The target is a bacterial YdhG-like domain-containing protein.

Target sequence: MSTASPTIDEYLAKLPDASRMALRELLETIRATVPGMEERASRGVPFFRYRNRRVVGFGATARHLSFYIMEGEVLRTHAAELHGLDVSSTVIRFSSAKPLSRRLIRTLVLARIAEIDRALERSTSRSMSEKR

Starting nanobody, numbered sequentially along the chain: QVQLVESGGGLVQPGGSLRLSCAASGFTSGNIWMGWYRQAPGKQRELVARFYKDVYTVYADSVKGRFTISGDNAKNTVYLQMNSLKPEDTAVYYCNALYFGGSRSGQIEDYWGQGTQVTVSS

This is the structural model for those sequences.
């Protein structure tokens, strides 16, 4: 019971210095933005949960660093803020030499939190309506 | 003992304005994100405006451009400036607080005020 699950800190400890430092800063920015989110590192992919929904995640490959928004529409709805970045449907790719700004990270994380709340409120409202 | 106290409701003519306030007390640590909901007679409670970490806001479509949420984090207080009021804005307005205790368990607590009546009538 007291055996610790794999942690984001343990994930970071295995990385080359530049990647570790860059992702540490990303991690601290996420933690400061939404304190108290559940942290997971299952299958080697650090990610955060809010109200039992995936928020964001991150990781490193041999070629780049990644900031993931695995679910929802935030990368699409915030496309103007992503101009010039290497973006696909669920990921922003970056490097330790060109880290993502703290302001951008904060905006995207909070937008995803608001998305989760909206989805949960719609689900609750539909359930109450159906019971009437 | 956690408390949310709303004030500022009342009777106003269509086109008028009101400013609601909600002060939170009894929170010892963590972050508190505050917002406003409303419930008209016979209707479900709905989001009006919600504040995320005092920098990101969400509004119901029906109030965009007319209502403004703002806050004073030093006093754990949130305000709702309601302009260009319409009869359909008549409702009990509830303050809500999401409380983050700093745990990494994902536990979030919801707190609700008693509500303040807003009536928009000729």

Nothing here was measured in a lab: both the structures and the effect of each change are computed predictions.

The first candidate changes tryptophan 33 to alanine in CDR1 and serine 105 to proline in CDR3. Trp33 rests against the target's Val34 and Leu110, while Ser105 only grazes its Gly36 and Glu38. The pair is strongly disfavored by the calculation, and no reliable pose emerges. Losing a large ring from a hydrophobic contact is a plausible cause, though this candidate cannot separate the two changes.

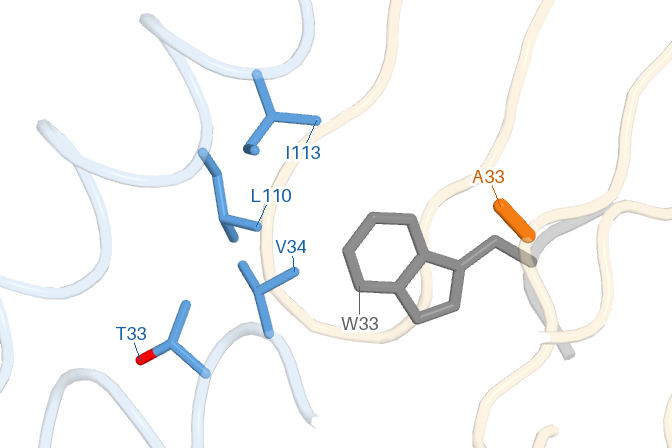
Tryptophan 33 to alanine near the target's Val34 and Leu110, with the old side chain gray, the new one orange and target residues blue. Each close-up shows one of several predicted models, with close polar atoms joined by dashes; a bond that most other predictions lack is treated as absent in the text.

The starting design, still the incumbent, next receives asparagine 31 to histidine in CDR1 and tyrosine 56 to glutamine in CDR2. Asn31 touches the target's Pro35, and Tyr56 lies across its helical Leu110, Ala111 and Ala114. The result is a much poorer predicted binder that cannot be placed with confidence. Polar glutamine may cover that nonpolar patch badly, but the histidine could also contribute.

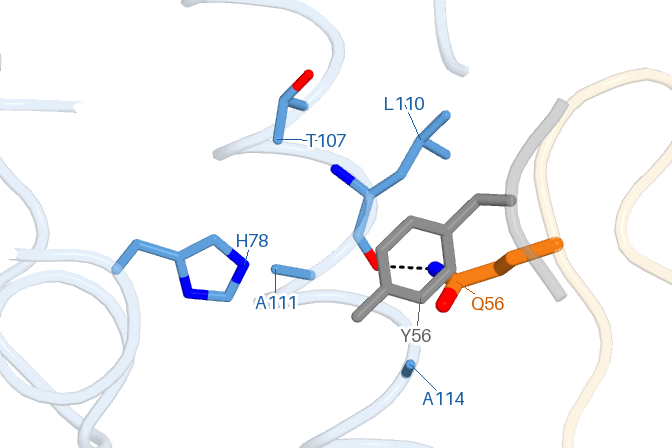
Tyrosine 56 to glutamine beside the target's Leu110, Ala111 and Ala114.

Two CDR3 changes follow, leucine 98 to aspartate and glycine 106 to isoleucine. Leu98 brushes the target's Tyr50, Arg51 and Asp117, and Gly106 makes a backbone hydrogen bond to its Gly36. This candidate is predicted to bind far worse, with no dependable pose. The new carboxylate might repel the target's Asp117, or the branched isoleucine might strain the loop.

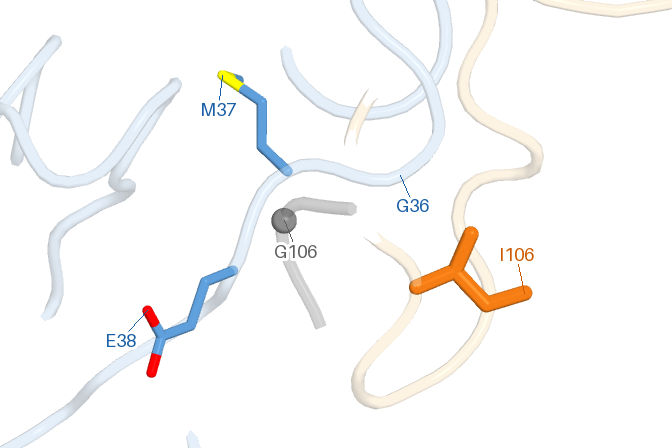
Glycine 106 to isoleucine near the target's Gly36, Met37 and Glu38.

In CDR2, arginine 50 to asparagine replaces a residue that only skims the target's Asp117. The calculation strongly disfavors it and finds no convincing pose. So light a contact hardly explains the loss. The positive charge may complement the target's acidic Asp117 and Glu121, or the long side chain may support its neighbors in the binder.

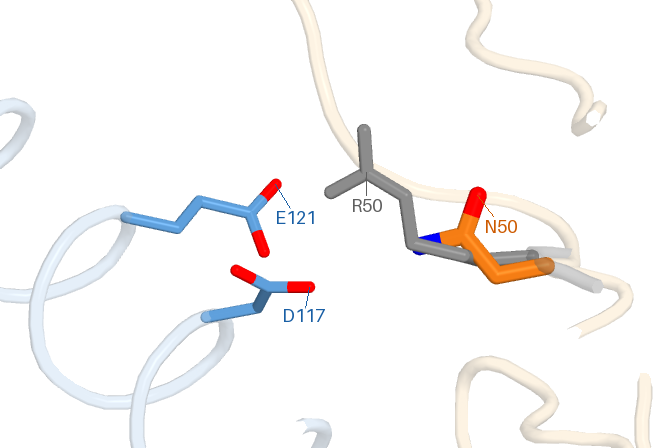
Arginine 50 to asparagine near the target's Asp117 and Glu121.

Tyrosine 52 to asparagine also falls in CDR2. The tyrosine sits on the target's Leu110, Ile113, Ala114 and Asp117 and hydrogen-bonds to that aspartate. The candidate is a far poorer predicted binder, and its placement is uncertain. Asparagine can form hydrogen bonds, but it is probably too short and polar to cover the helix as the ring does.

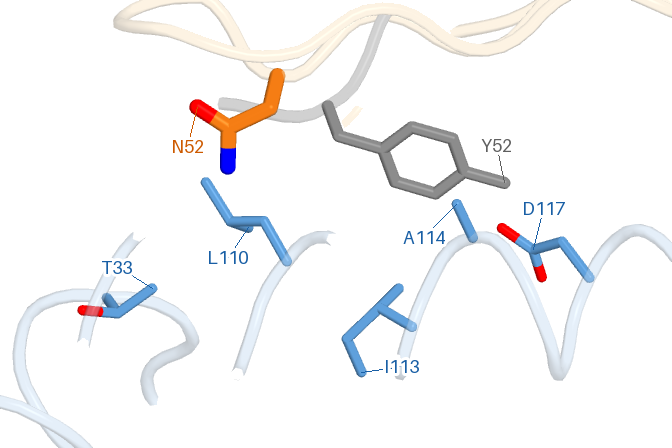
Tyrosine 52 to asparagine beside the target's Leu110, Ile113, Ala114 and Asp117.

Another candidate combines arginine 50 to leucine with tyrosine 52 to methionine, replacing the residue at the edge of the target's Asp117 and the ring that bonds to it. It is predicted to bind much worse and has no trustworthy pose. Both new side chains are hydrophobic, which suggests that nonpolar bulk cannot stand in for the charge and the hydroxyl-bearing ring together.

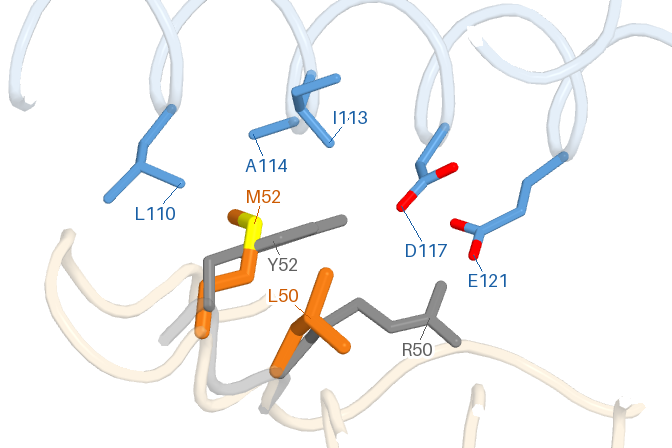
Tyrosine 52 to methionine and arginine 50 to leucine near the target's Ile113, Asp117 and Glu121.

Tryptophan 33 to aspartate alters only the CDR1 residue lying against the target's Val34 and Leu110. It is heavily disfavored by the calculation, leaving the binding mode unresolved. A small charged group is likely a poor partner for these hydrocarbon side chains. Since the change stands alone, it supports the idea that the tryptophan matters.

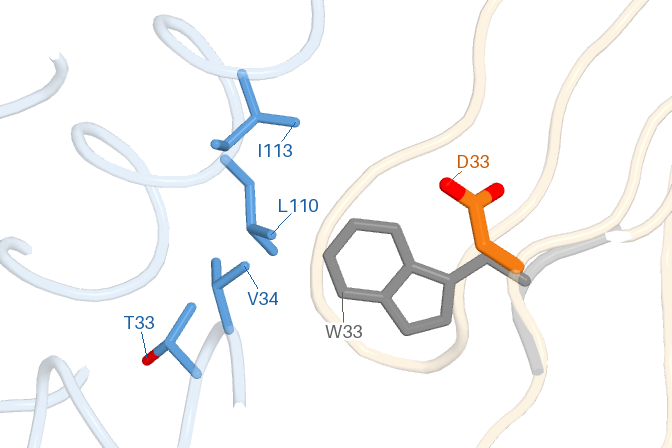
Tryptophan 33 to aspartate beside the target's Val34 and Leu110.

Isoleucine 108 to valine trims a carbon from a CDR3 residue that leans on Tyr50, in a strand of the target. This candidate is a better predicted binder and becomes the incumbent. Val108 keeps the Tyr50 contact and also meets the target's Arg51, while the binder's Gly106 gains a backbone hydrogen bond to that arginine. The smaller side chain seems to let the loop settle closer.

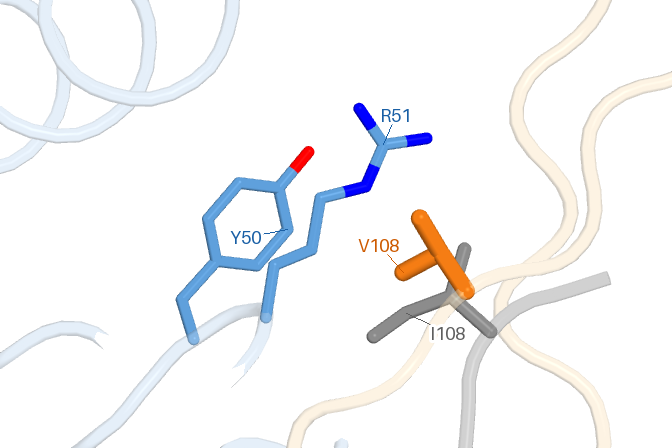
Isoleucine 108 to valine beside the target's Tyr50 and Arg51.

With Val108 in place, tyrosine 52 to arginine is paired with phenylalanine 100 to methionine in CDR3. Tyr52 still covers the target's helix and bonds to its Asp117, and Phe100 touches its Pro35 and Tyr50. The pair is predicted to bind far worse, without a credible pose. Arginine could in principle pair with the aspartate, but it probably suits the surrounding nonpolar surface poorly. The methionine's share is unknown.

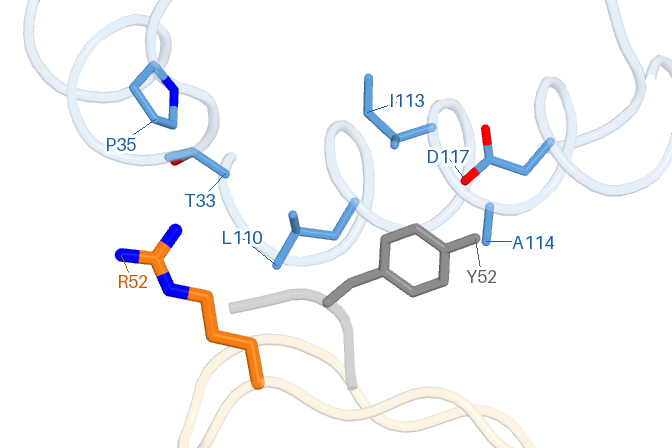
Tyrosine 52 to arginine near the target's Leu110, Ile113 and Asp117.

The next candidate carries tyrosine 56 to arginine and, in CDR3, arginine 104 to alanine. In the incumbent, Tyr56 contacts the target's Leu110 and Ala111, while Arg104 lightly touches its Gly36, Met37 and Glu38. The calculation strongly disfavors the combination and cannot position it reliably. A charge on the nonpolar helix face is the likelier problem, though the loss of Arg104 is not tested separately.

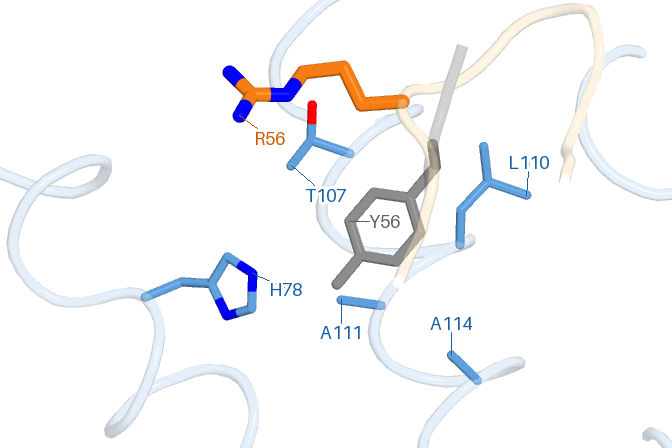
Tyrosine 56 to arginine near the target's Thr107, Leu110 and Ala111.

Tyrosine 56 to glutamate comes together with glycine 106 to leucine. The tyrosine rests on the target's Leu110 and Ala111, and the glycine's backbone bonds to its Gly36 and Arg51. This is a much poorer predicted binder, with no well-defined pose. Glutamate may be as ill suited to that patch as arginine, and the pair says little about the leucine itself.

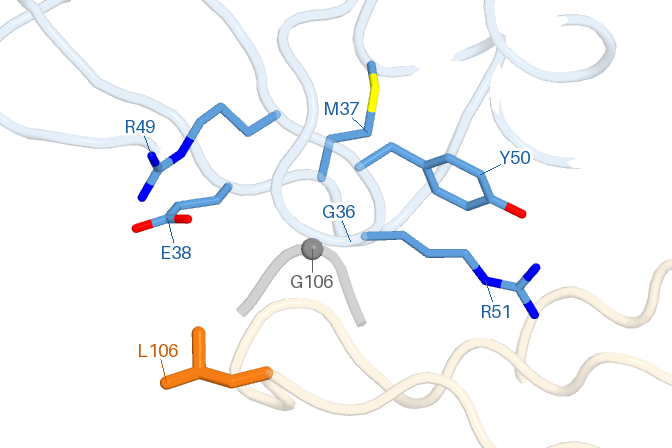
Glycine 106 to leucine near the target's Gly36, Tyr50 and Arg51.

Serine 105 to proline now appears alone, at a position in faint contact with the target's Gly36 and Glu38. Predicted binding is essentially unchanged, so the incumbent stays. Pro105 settles against the target's Glu38, and the loop evidently tolerates its rigid ring. This points to the loss of Trp33 as the likelier trouble in the first candidate.

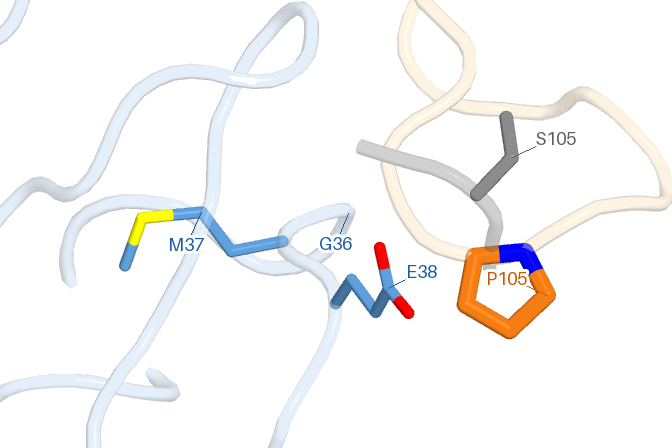
Serine 105 to proline beside the target's Gly36, Met37 and Glu38.

The same serine 105 to proline is then joined by isoleucine 32 to valine in CDR1. Ser105 is at the fringe of the target's Gly36 and Glu38, and Ile32 has no persistent contact. The pair is favored by the calculation, and both changes enter the incumbent.

Neither new residue touches the target consistently, but the pose shifts. The binder's Asn31 now hydrogen-bonds to the backbone of the target's Pro35, and Trp33 bonds to the target's Tyr50 and reaches its Ile113. In exchange, Phe100 leaves Pro35, Gly106 loses its bond to Gly36, and the binder's Asp110 loses a salt bridge to the target's Arg51. As proline alone made little difference, the valine probably acts indirectly, by itself or with the proline, by reseating CDR1.

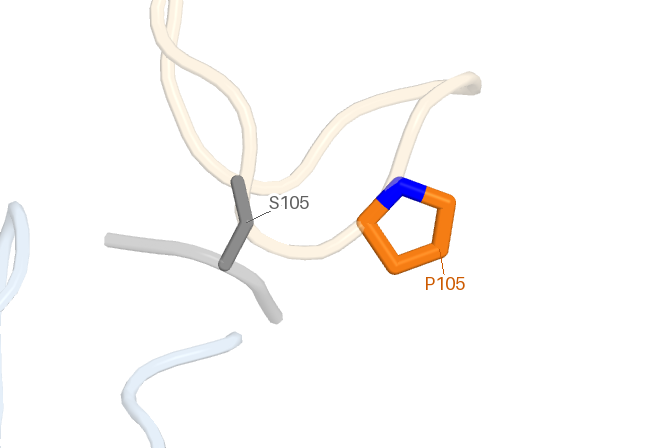
Serine 105 to proline, with no target residue near enough to be drawn.

On this background come tyrosine 56 to serine and phenylalanine 100 to glutamine. Tyr56 now spans the target's His78, Leu110, Ala111 and Ala114, and Phe100 meets its Val34, Gly36, Met37 and Tyr50. The candidate is predicted to bind far worse, and no pose can be trusted. Polar groups replace rings at two largely nonpolar sites, so either change could be responsible.

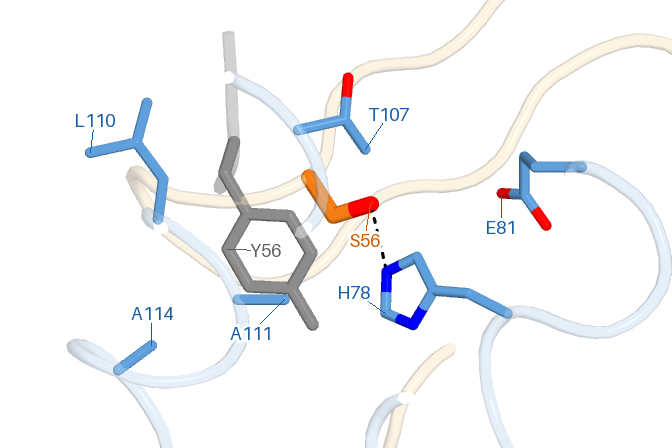
Tyrosine 56 to serine near the target's His78, Leu110, Ala111 and Ala114.

Tyrosine 56 to tryptophan enlarges the ring that lies on the target's His78, Leu110, Ala111 and Ala114. It is a poorer predicted binder. The tryptophan keeps His78, Leu110 and Ala111 but trades Ala114 for Thr107. Unlike the earlier candidates altered here, this one retains a defined pose, suggesting that the site suits an aromatic ring and fits tyrosine's shape better.

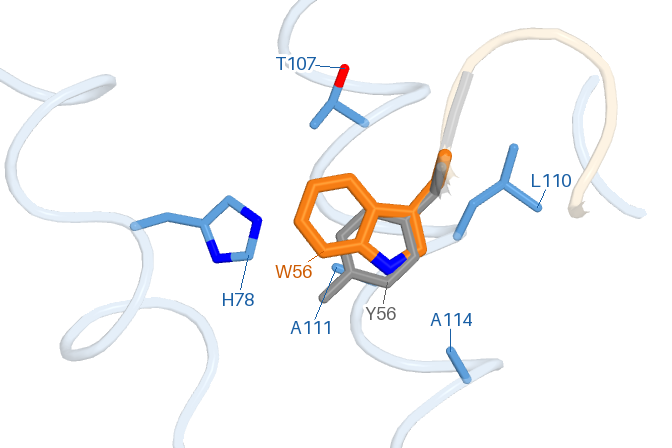
Tyrosine 56 to tryptophan beside the target's His78, Thr107, Leu110, Ala111 and Ala114.

Arginine 50 to leucine is next combined with valine 58 to aspartate, both in CDR2. In the incumbent, Arg50 forms a salt bridge with the target's Glu121, and Val58 just reaches its Ala114. The pair is strongly disfavored by the calculation, with no reliable placement. Removing a positive charge and adding a negative one probably works against this acidic stretch of helix.

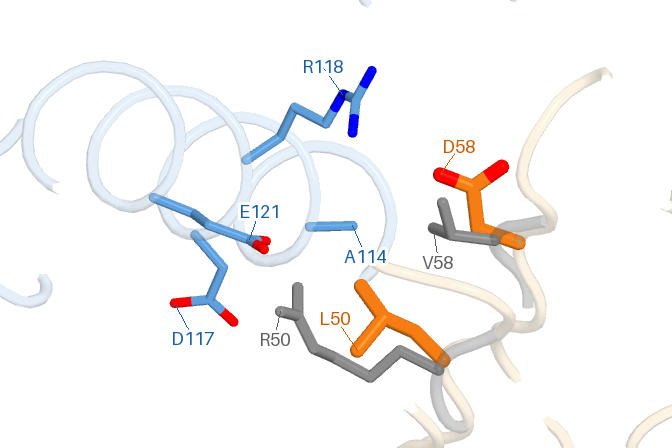
Arginine 50 to leucine and valine 58 to aspartate near the target's Ala114, Asp117 and Glu121.

Lysine 53 to serine in CDR2 accompanies phenylalanine 100 to leucine. Lys53 hydrogen-bonds to the backbone of the target's Ala32 and Thr33, and Phe100 lies against its Val34, Gly36, Met37 and Tyr50. The candidate is predicted to bind better and takes over as the incumbent.

Ser53 only grazes the target's Arg106 and Leu110, while Leu100 holds on to Gly36 and Tyr50. The binder's Trp33 now packs against Tyr50 instead of bonding to it, Val55 leaves the target's Leu110 and gains its Arg103, and Pro105 meets Glu38. Asn31 loses its hydrogen bond to Pro35. Leucine may fit more compactly, or removing the lysine may ease repulsion from the target's Arg106; neither change is isolated.

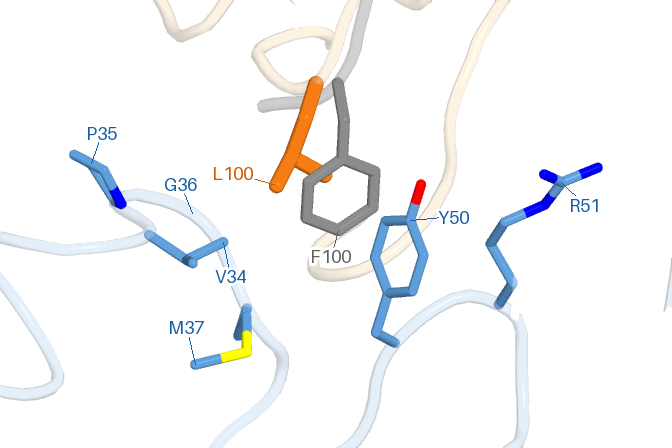
Phenylalanine 100 to leucine near the target's Val34, Gly36, Met37 and Tyr50.

Glycine 106 to leucine returns on its own, where the glycine's backbone bonds to the target's Gly36 and Arg51. The calculation finds little difference, and the incumbent is kept. The pose shifts, with Leu106 lying against the target's Gly36, Met37 and Tyr50. The binder's Leu98 reaches Asp117, and Arg104 gains a backbone bond to Gly36 but nears the like charge of the target's Arg31. Leu100 and Pro105 lose their packing, so gains and losses appear to cancel. Glycine is therefore not essential here, which casts suspicion on the tyrosine 56 to glutamate that accompanied this leucine earlier.

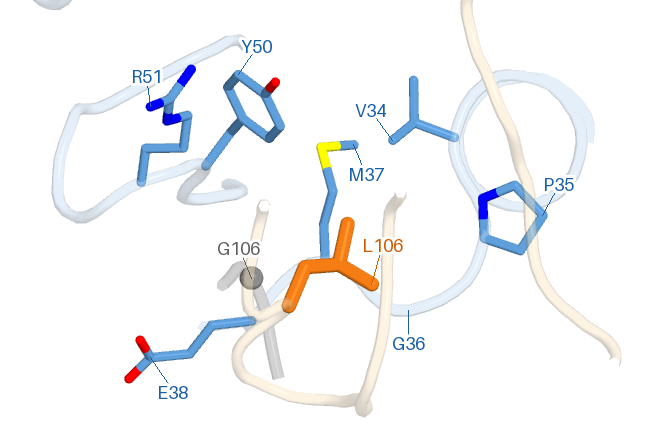
Glycine 106 to leucine beside the target's Gly36, Met37, Tyr50 and Arg51.

The best design overall carries isoleucine 32 to valine, lysine 53 to serine, phenylalanine 100 to leucine, serine 105 to proline and isoleucine 108 to valine. It is a far better predicted binder than the starting nanobody, and its interface is modelled with confidence.

Final sequence: QVQLVESGGGLVQPGGSLRLSCAASGFTSGNVWMGWYRQAPGKQRELVARFYSDVYTVYADSVKGRFTISGDNAKNTVYLQMNSLKPEDTAVYYCNALYLGGSRPGQVEDYWGQGTQVTVSS

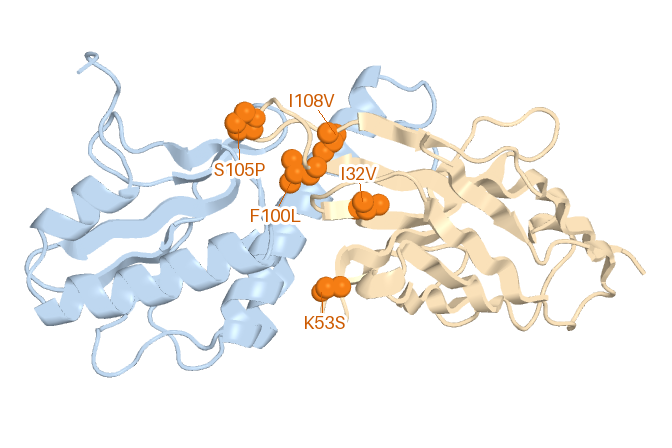
The final complex, with the target pale blue, the binder pale orange and side chains that differ from the start as orange spheres.

The predictions favor aromatic side chains over the target's nonpolar surface. The binder's Trp33 covers the target's Val34, Tyr50 and Ile113, Tyr52 covers Leu110, Ile113 and Ala114 while bonding to Asp117, and Tyr56 covers Leu110, Ala111 and Ala114. Around these rings, the modelled interface has complementary polar groups: the binder's framework Tyr37 bonds to the target's Glu121, and Asp54 pairs with its Arg106. The binder's Arg50 also appears worth keeping, as every candidate that replaces it is strongly disfavored.

Near the target's Gly36, Tyr50 and Arg51, the predictions favor modest hydrophobic side chains, such as the binder's Leu100 and Val108, with the backbone at position 106 close enough to hydrogen-bond. Positions 105 and 106 tolerate some variation. The calculations argue against small, polar or charged replacements for the three rings, against a bulkier ring at position 56, and probably against added negative charge near the target's Asp117 and Glu121.